The target is subunit VIb of cytochrome c oxidase from Dimargaritaceae.

Target sequence: MASNASTEAFPKALNRAERKVCWKARDDLFACLDTQQKPTDDLHHVPAGCAQVYKVYESQCPPAWTDYFIKRRALEIKKAKQLEMMKRLPGNES

Starting antibody Fv, numbered sequentially along each chain: VH: EVQLVESGGGLVQPGGSLRLSCAASGFTISKYNMSWVRQAPGKGLEWVATIRKVFSTTYYLDSVKGRFTISRDSSKNTLYLQMNSLRAEDTAVYYCAPLGEDELDYWGQGTLVTVSS VL: DIQMTQSPSSLSASVGDRVTITCKASQNIYEFLAWYQQKPGKAPKTLIYLASNLHTGVPSRFSGSGSGTDFTLTISSLQPEDFATYFCLQMLGKHKTFGQGTKVEIK

A model of the two together, with the target as the first chain:
Amino acid sequence: MASNASTEAFPKALNRAERKVCWKARDDLFACLDTQQKPTDDLHHVPAGCAQVYKVYESQCPPAWTDYFIKRRALEIKKAKQLEMMKRLPGNES
Amino acid sequence: EVQLVESGGGLVQPGGSLRLSCAASGFTISKYNMSWVRQAPGKGLEWVATIRKVFSTTYYLDSVKGRFTISRDSSKNTLYLQMNSLRAEDTAVYYCAPLGEDELDYWGQGTLVTVSS
Amino acid sequence: DIQMTQSPSSLSASVGDRVTITCKASQNIYEFLAWYQQKPGKAPKTLIYLASNLHTGVPSRFSGSGSGTDFTLTISSLQPEDFATYFCLQMLGKHKTFGQGTKVEIK
Repeated sequence: MASNASTEAFPKALNRAERKVCWKARDDLFACLDTQQKPTDDLHHVPAGCAQVYKVYESQCPPAWTDYFIKRRALEIKKAKQLEMMKRLPGNES
Repeated sequence: EVQLVESGGGLVQPGGSLRLSCAASGFTISKYNMSWVRQAPGKGLEWVATIRKVFSTTYYLDSVKGRFTISRDSSKNTLYLQMNSLRAEDTAVYYCAPLGEDELDYWGQGTLVTVSS
Repeated sequence: DIQMTQSPSSLSASVGDRVTITCKASQNIYEFLAWYQQKPGKAPKTLIYLASNLHTGVPSRFSGSGSGTDFTLTISSLQPEDFATYFCLQMLGKHKTFGQGTKVEIK
């Protein structure tokens, strides 16, 4: 995988192979964040234990994608918390 | 209320330096990607620089790279643009804005930089 | 850098007209495009983000569409306060690029 997008500047569109590398770096970051005691919902401070994984992610993905995927994860976490809360409400558990 | 107030513009000779400031209130500047955008008189908008909220990673327009430095001071909630080796083509109104931050649509009023002999 | 070609550079229209402005990117930017309005002597303001999402407080006569390389801003029924200059902005990569602008003038 010599000279792929890991070392190249964006703003070019990613080809299929470059997208897979970006998506793997995203998945590795999210796996790291999932193991943290205080998961980051709207990430602007990276937990110290995930700093290196974040740097790889940032280098492999276009900046718009790095912000977009993290925002999506934060929204999915918020939805999951709201759904669990609704299961506890009277009338919803019949 | 969210406000952004740019300052530090003025008249400067070619080769000179200026430091622009953008004081933010109503939100924490370090939580957002922040940018400088300029507009030459009677012309369109041109992105100049961005400082990212994570690790303060910076990006620059090629024609200003090496001459301009974007930075921020979280304790003062202020964004900066240090401009060195100024050229006539840098003459513009300079705005600060949180570009790409969907929840924030605030630009400052702009500060005029004039580079002339 | 990704080039943004905005068309037309200017247009004349009457109140009530449907106005269409286009931006074409030199490469795929997916949905990472915003539209701005700027009146003389004022800072720009956001109309549309992520190609099609109306920003808070923007009238529903504004709409954005497109993805990939071809994007459109539409004003369904032009109002007196809509005479302004409009810009698109791509935000995919490290560098951001504005279109050249479209000045909408009274006919």

Every structure and binding outcome here comes from computation rather than experiment.

Does heavy F55Q leave predicted binding better or worse than in the starting design? Worse. Phe55, in CDR-H2, rests against target Val46, Ala51, Tyr54 and Lys55. Polar glutamine probably suits this largely greasy patch less well, though the variant has no reliable pose to confirm that.

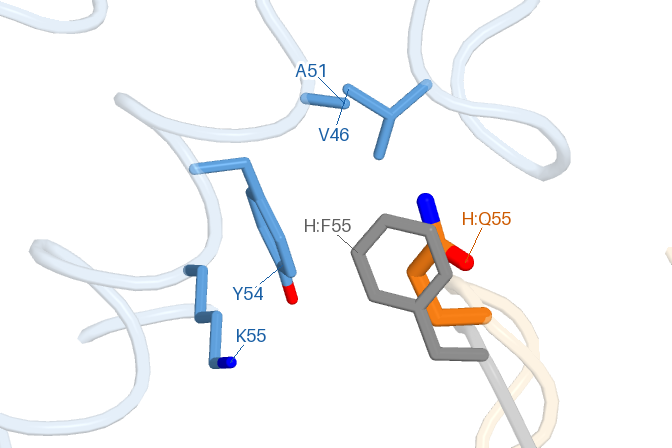
Heavy F55Q beside target Val46, Ala51, Tyr54 and Lys55, with the old side chain gray, the new one orange and the target blue. Only one of the repeated predictions is pictured each time, with dashes for its possible hydrogen bonds; a bond that most other predictions lack is treated as absent in the text.

Does predicted binding survive heavy R52L + heavy V54A + light Y30V intact? No, it weakens sharply, and no dependable pose emerges. Heavy Arg52 forms salt bridges with target Glu58 and Asp67 and a hydrogen bond to Thr66, none of which a leucine side chain can make. The other replacements shrink residues that touch target His44, Tyr54 and Trp65, so the blame may be shared.

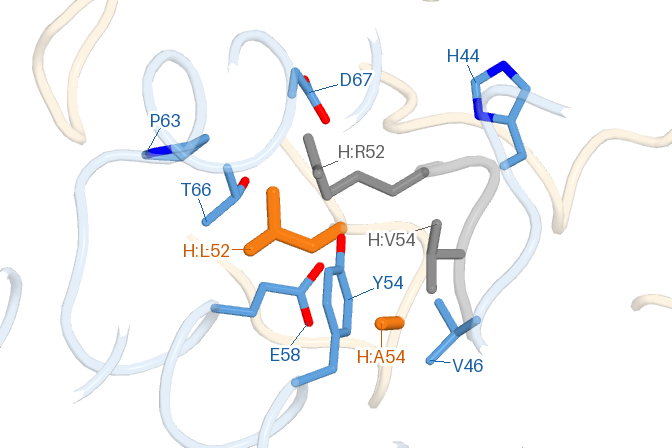
Heavy R52L + V54A near target His44, Tyr54, Glu58, Thr66 and Asp67.

Does heavy K31S + heavy F55G + heavy E101I give the target a stronger predicted partner? No, about an equivalent one. Heavy Ser31 only grazes target His44, Gly55 gives up the phenylalanine's packing, and heavy Lys53 and Val54 lose His44 too. In CDR-H3, however, Ile101 lies against target Asp67, Tyr68 and Lys71, where glutamate made no lasting contact. Gains and losses may cancel, and the starting design remains the running best.

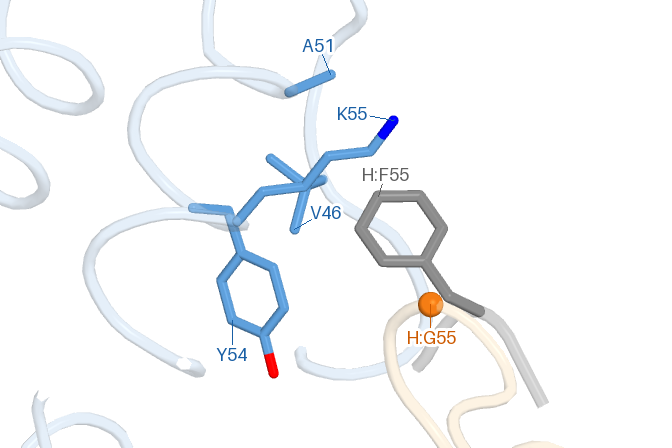
Heavy F55G with target Val46, Ala51, Tyr54 and Lys55.

Is predicted binding impaired by heavy F55G + light L92I? Yes, severely, with no trustworthy pose. Light Leu92, in CDR-L3, touches target Pro62 and shares a backbone hydrogen bond with Ala64. Isoleucine branches closer to the backbone and might disturb that fit, while heavy Gly55 again sheds packing, now without Ile101 to offset it.

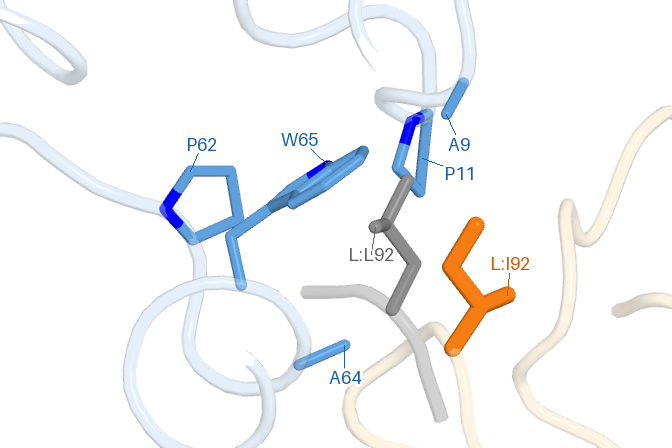
Light L92I near target Pro62, Ala64 and Trp65.

Is the heavy R52F + light Y30L + light G93A variant predicted to bind more strongly? No, it appears far weaker and has no settled pose. Phenylalanine cannot replace the charge pairing of heavy Arg52, a plausible cause. But the design also removes the light Tyr30 ring from target Trp65 and enlarges light Gly93 beside target Phe10, Pro11 and Pro63.

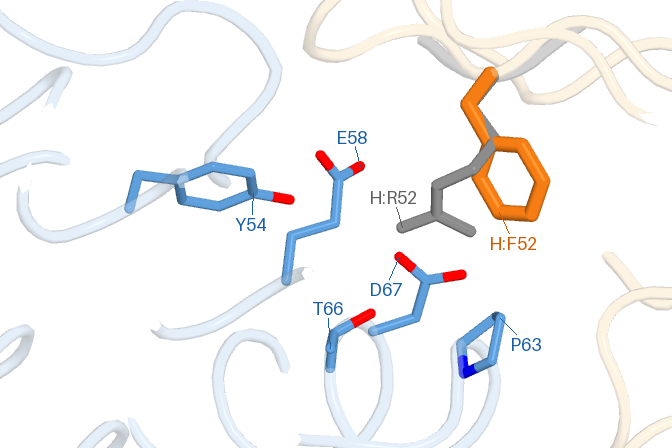
Heavy R52F laid onto the earlier pose, near target Glu58, Thr66 and Asp67.

Compared with the running best, is predicted binding better or worse with heavy V54L + light L92V + light K94W? Much worse. The original residues touch target His44 and Tyr54, Pro62, and Pro63, respectively. Another branch near the backbone at light 92, or a bulky ring at light 94, could strain CDR-L3, but without a credible pose the cause stays open.

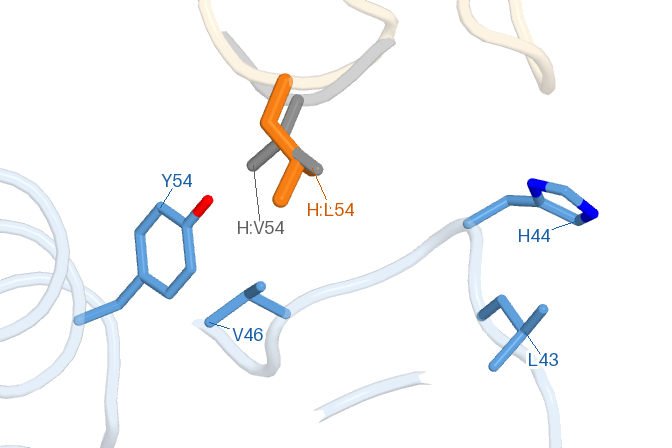
Heavy V54L beside target Leu43, His44, Val46 and Tyr54.

Does modelled binding come through light Q27F + light G93F intact? No, it falls steeply and the pose becomes uncertain. Gln27, in CDR-L1, leans on target Lys12 and hydrogen-bonds to the backbone of Ala13. Phenylalanine cannot keep that bond, and a ring in place of light Gly93 may crowd the same target loop.

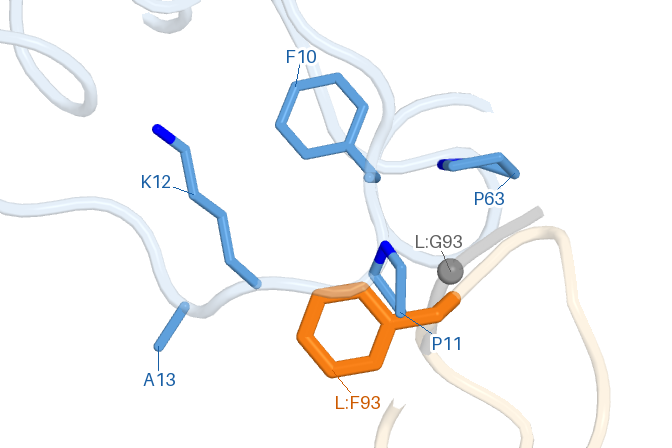
Light G93F laid onto the earlier pose, near target Phe10, Pro11, Lys12 and Pro63.

Would heavy E101I + light K94R give the target a stronger partner? Yes, a stronger one is predicted. Heavy Ile101 again covers target Asp67, Tyr68 and Lys71, replacing a negative charge that may have been unwelcome near Asp67. Light Arg94 keeps the lysine's contact with target Pro63, adds Ala9 and Phe10, and forms a backbone hydrogen bond with Phe10. Either replacement could be responsible, and both carry forward in the new running best.

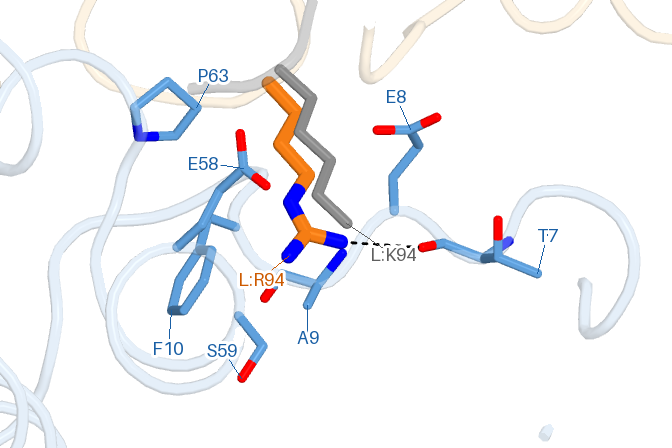
Light K94R with target Ala9, Phe10, Ser59 and Pro63.

Is computed binding impaired by heavy F55L? Not at all; it is enhanced. Leucine keeps target Tyr54 and Lys55 while letting go of Val46 and Ala51. Elsewhere, heavy Tyr59 slips away from target Pro63, but heavy Lys31 gains a hydrogen bond with target His44, and light Arg94 gains one to the backbone of target Ser59. A smaller, still hydrophobic side chain may let the antibody seat better. Leu55 joins the running best.

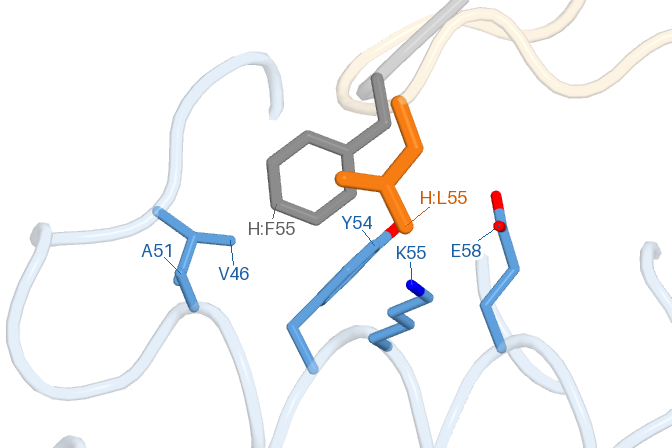
Heavy F55L beside target Val46, Ala51, Tyr54 and Lys55.

Is the heavy R52N variant predicted to bind more strongly? No, it appears to bind far more weakly. Asparagine still hydrogen-bonds to target Glu58, but the salt bridges to Glu58 and Asp67 and the contact with Pro63 vanish, as does the bond from heavy Lys31 to target His44. This lone replacement suggests that polarity is not enough: the acidic site seems to need arginine's charge and reach.

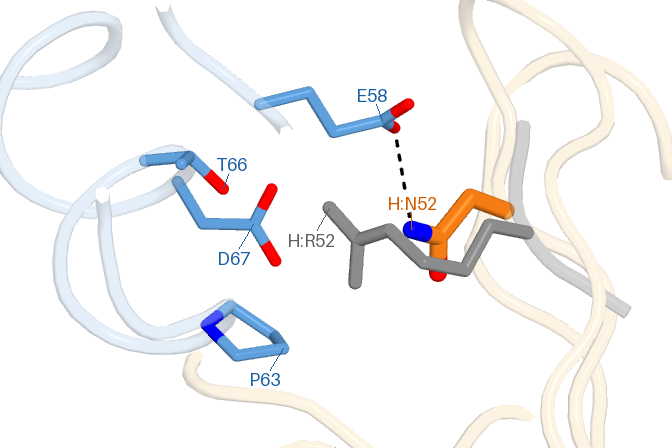
Heavy R52N with target Glu58, Pro63, Thr66 and Asp67.

Does heavy L55Q + light Y30A + light M91Y make predicted binding better or worse? Far worse. Heavy Gln55 finds hydrogen bonds to the backbone of target His44 and Val46, but leaves Lys55. Light Ala30 loses target Trp65, and light Tyr91, like the methionine, only skims Ala64. The bond from light Arg94 to target Ser59 also goes. The new polar contacts apparently cannot make up for these losses.

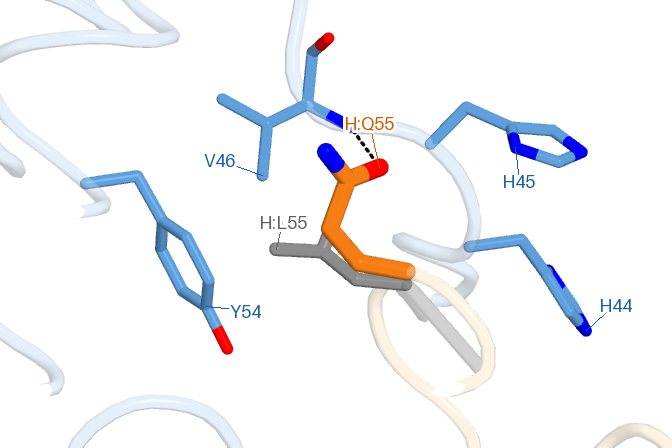
Heavy L55Q, with the old binder laid onto the new pose, near target His44, Val46 and Tyr54.

Does predicted binding survive heavy D102Y? Yes, essentially intact. Asp102, in CDR-H3, forms a salt bridge with target Lys71, whereas tyrosine lies against Lys71 and Tyr68. Packing seems a fair trade for charge pairing here, but with no clear gain the running best keeps aspartate.

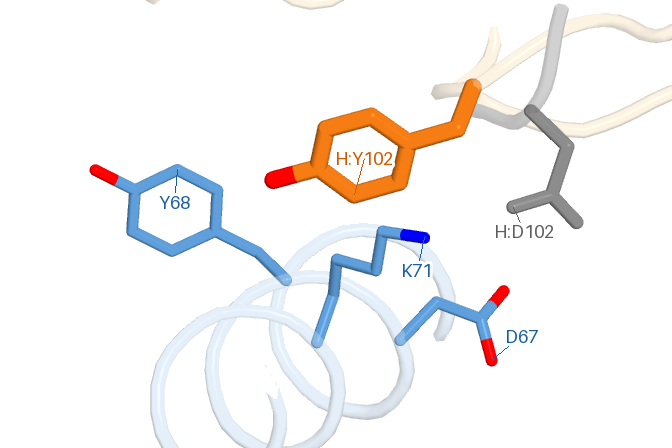
Heavy D102Y beside target Asp67, Tyr68 and Lys71.

Does light F32V offer the target a stronger predicted partner? No, a much weaker one, with no convincing pose. Phe32, in CDR-L1, nestles against target Ala64, Trp65 and Tyr68. Valine is hydrophobic too, but probably too short to fill this aromatic corner of the helix.

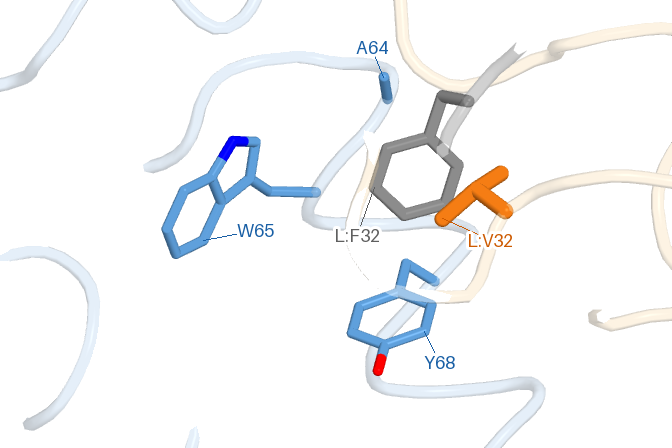
Light F32V with target Ala64, Trp65 and Tyr68.

Is modelled binding impaired by heavy K31Y + heavy V54I + light G93T? No, it is enhanced. In CDR-H1, Tyr31 gives up a hydrogen bond but lies along target His44 and His45. Heavy Ile54 reaches target His44 and Val46 as well as Tyr54, which valine was already touching. Light Thr93 meets target Pro11 and Lys12, where glycine merely brushed the surface nearby. Fuller packing against the target's loops probably helps, though no single replacement can be credited. All three enter the running best.

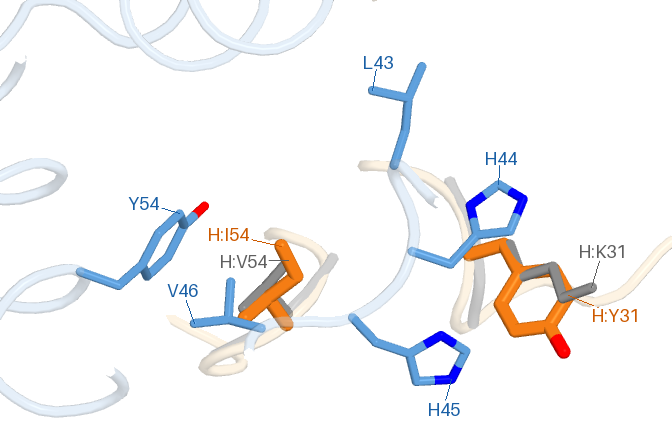
Heavy V54I + K31Y near target His44, His45, Val46 and Tyr54.

Is the heavy I54L + light Q27L variant predicted to bind more strongly? No, it appears weaker. Heavy Leu54 retains isoleucine's contacts and adds target His45, but light Leu27 loses target Lys12 and the hydrogen bond to the Ala13 backbone. That loss is the likelier cause, although a poorer fit for heavy Leu54 cannot be excluded.

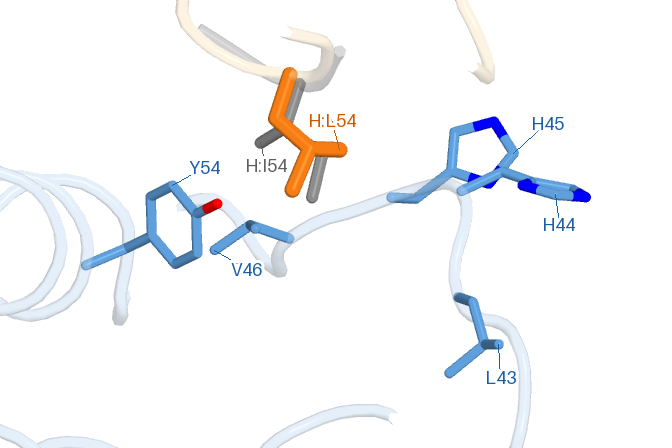
Heavy I54L beside target His44, His45, Val46 and Tyr54.

Is predicted binding better or worse after heavy R52E + heavy Y59N + light Q27A? Worse by a wide margin. Heavy Glu52 puts a negative charge beside target Glu58, probably turning attraction into repulsion. Heavy Lys53 pairs with target Asp67 instead, but comes close to the similarly charged Lys71, and heavy Asn33 loses its bond to Asp67. Heavy Asn59 drops a faint contact with target Pro63, while light Ala27 gives up the hold on target Lys12 and Ala13.

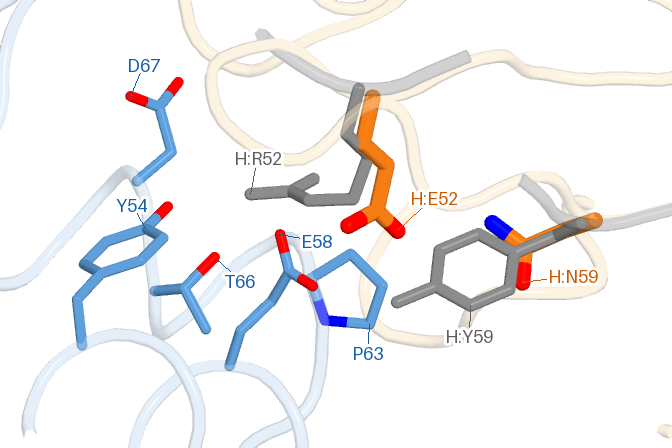
Heavy R52E + Y59N near target Glu58, Pro63, Thr66 and Asp67.

Does computed binding survive heavy Y31F + heavy L55Y intact? No, it weakens greatly. Heavy Phe31 keeps target His44 but loses His45. Heavy Tyr55 trades target Lys55 for Val46, and light Arg94 loses its bond to target Ser59. A ring at heavy 55 may undo the seating that leucine allowed, though these modest contact changes do not fully explain so large a drop.

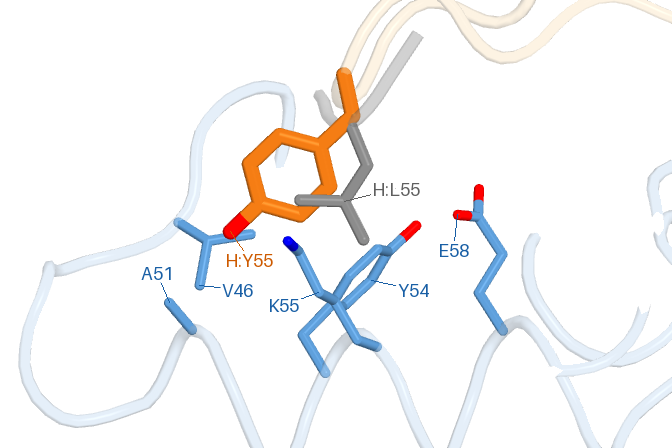
Heavy L55Y with target Val46, Tyr54, Lys55 and Glu58.

Would heavy T57D + light F32V + light L92G give the target a stronger partner? No, the prediction is a far weaker one, without a reliable pose. Light F32V was already damaging alone. In addition, aspartate brings a negative charge to where heavy Thr57 hydrogen-bonds with target Glu58, and glycine removes the light Leu92 side chain that touches target Ala13 and Pro62.

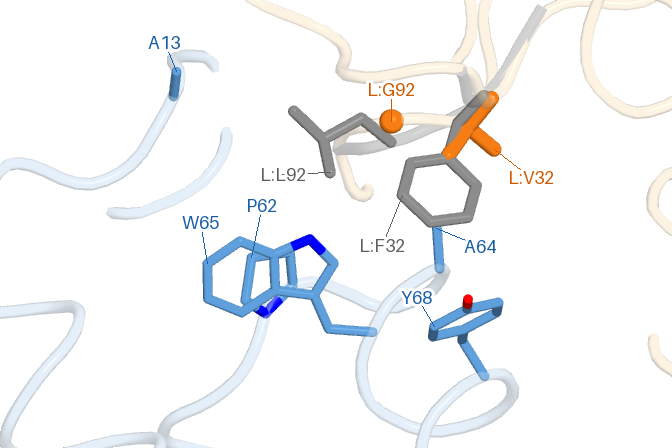
Light L92G + F32V laid onto the earlier pose, near target Ala13, Pro62, Ala64, Trp65 and Tyr68.

The best design overall carries heavy K31Y + V54I + F55L + E101I and light G93T + K94R. It is predicted to bind far better than the starting design, and its interface is modelled with confidence.

Final sequence: VH: EVQLVESGGGLVQPGGSLRLSCAASGFTISYYNMSWVRQAPGKGLEWVATIRKILSTTYYLDSVKGRFTISRDSSKNTLYLQMNSLRAEDTAVYYCAPLGIDELDYWGQGTLVTVSS VL: DIQMTQSPSSLSASVGDRVTITCKASQNIYEFLAWYQQKPGKAPKTLIYLASNLHTGVPSRFSGSGSGTDFTLTISSLQPEDFATYFCLQMLTRHKTFGQGTKVEIK

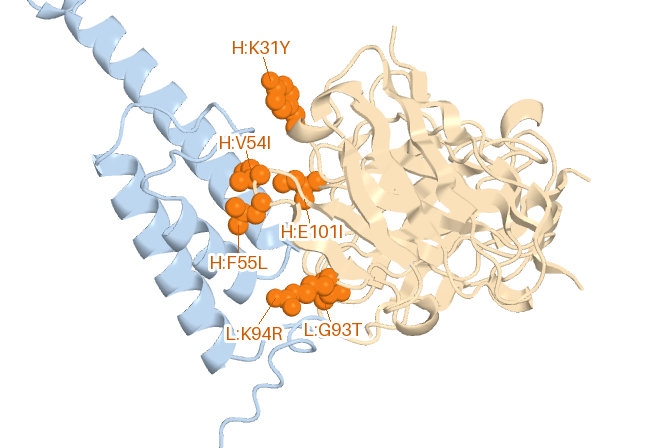
The final complex, with the target pale blue, the binder pale orange and side chains that differ from the start as orange spheres.

For this target, the predictions most clearly favor a long, positive side chain at heavy 52 and an aromatic ring at light 32. Heavy Arg52 pairs with target Glu58 and Asp67, supported by hydrogen bonds from heavy Thr57 and Asn33, while light Phe32 fits against target Ala64, Trp65 and Tyr68. Leucine is preferred at heavy 55, against target Tyr54 and Lys55. Heavy 102 can meet target Lys71 with either aspartate or tyrosine.

Evidence from combined replacements also favors hydrophobic packing from heavy Ile54 and Ile101, and a tyrosine at heavy 31 against target His44 and His45. On the light chain, it supports keeping Tyr30 on target Trp65 and Leu92 by target Pro62, with polar Gln27, Thr93 and Arg94 along the target loop from Phe10 to Ala13.

The predictions discourage neutralizing or reversing the charge at heavy 52, shrinking light 32, and putting glutamine at heavy 55. More tentatively, they argue against a ring at heavy 55 or light 93, and against giving up the hydrogen bond from light Gln27 to the target's backbone.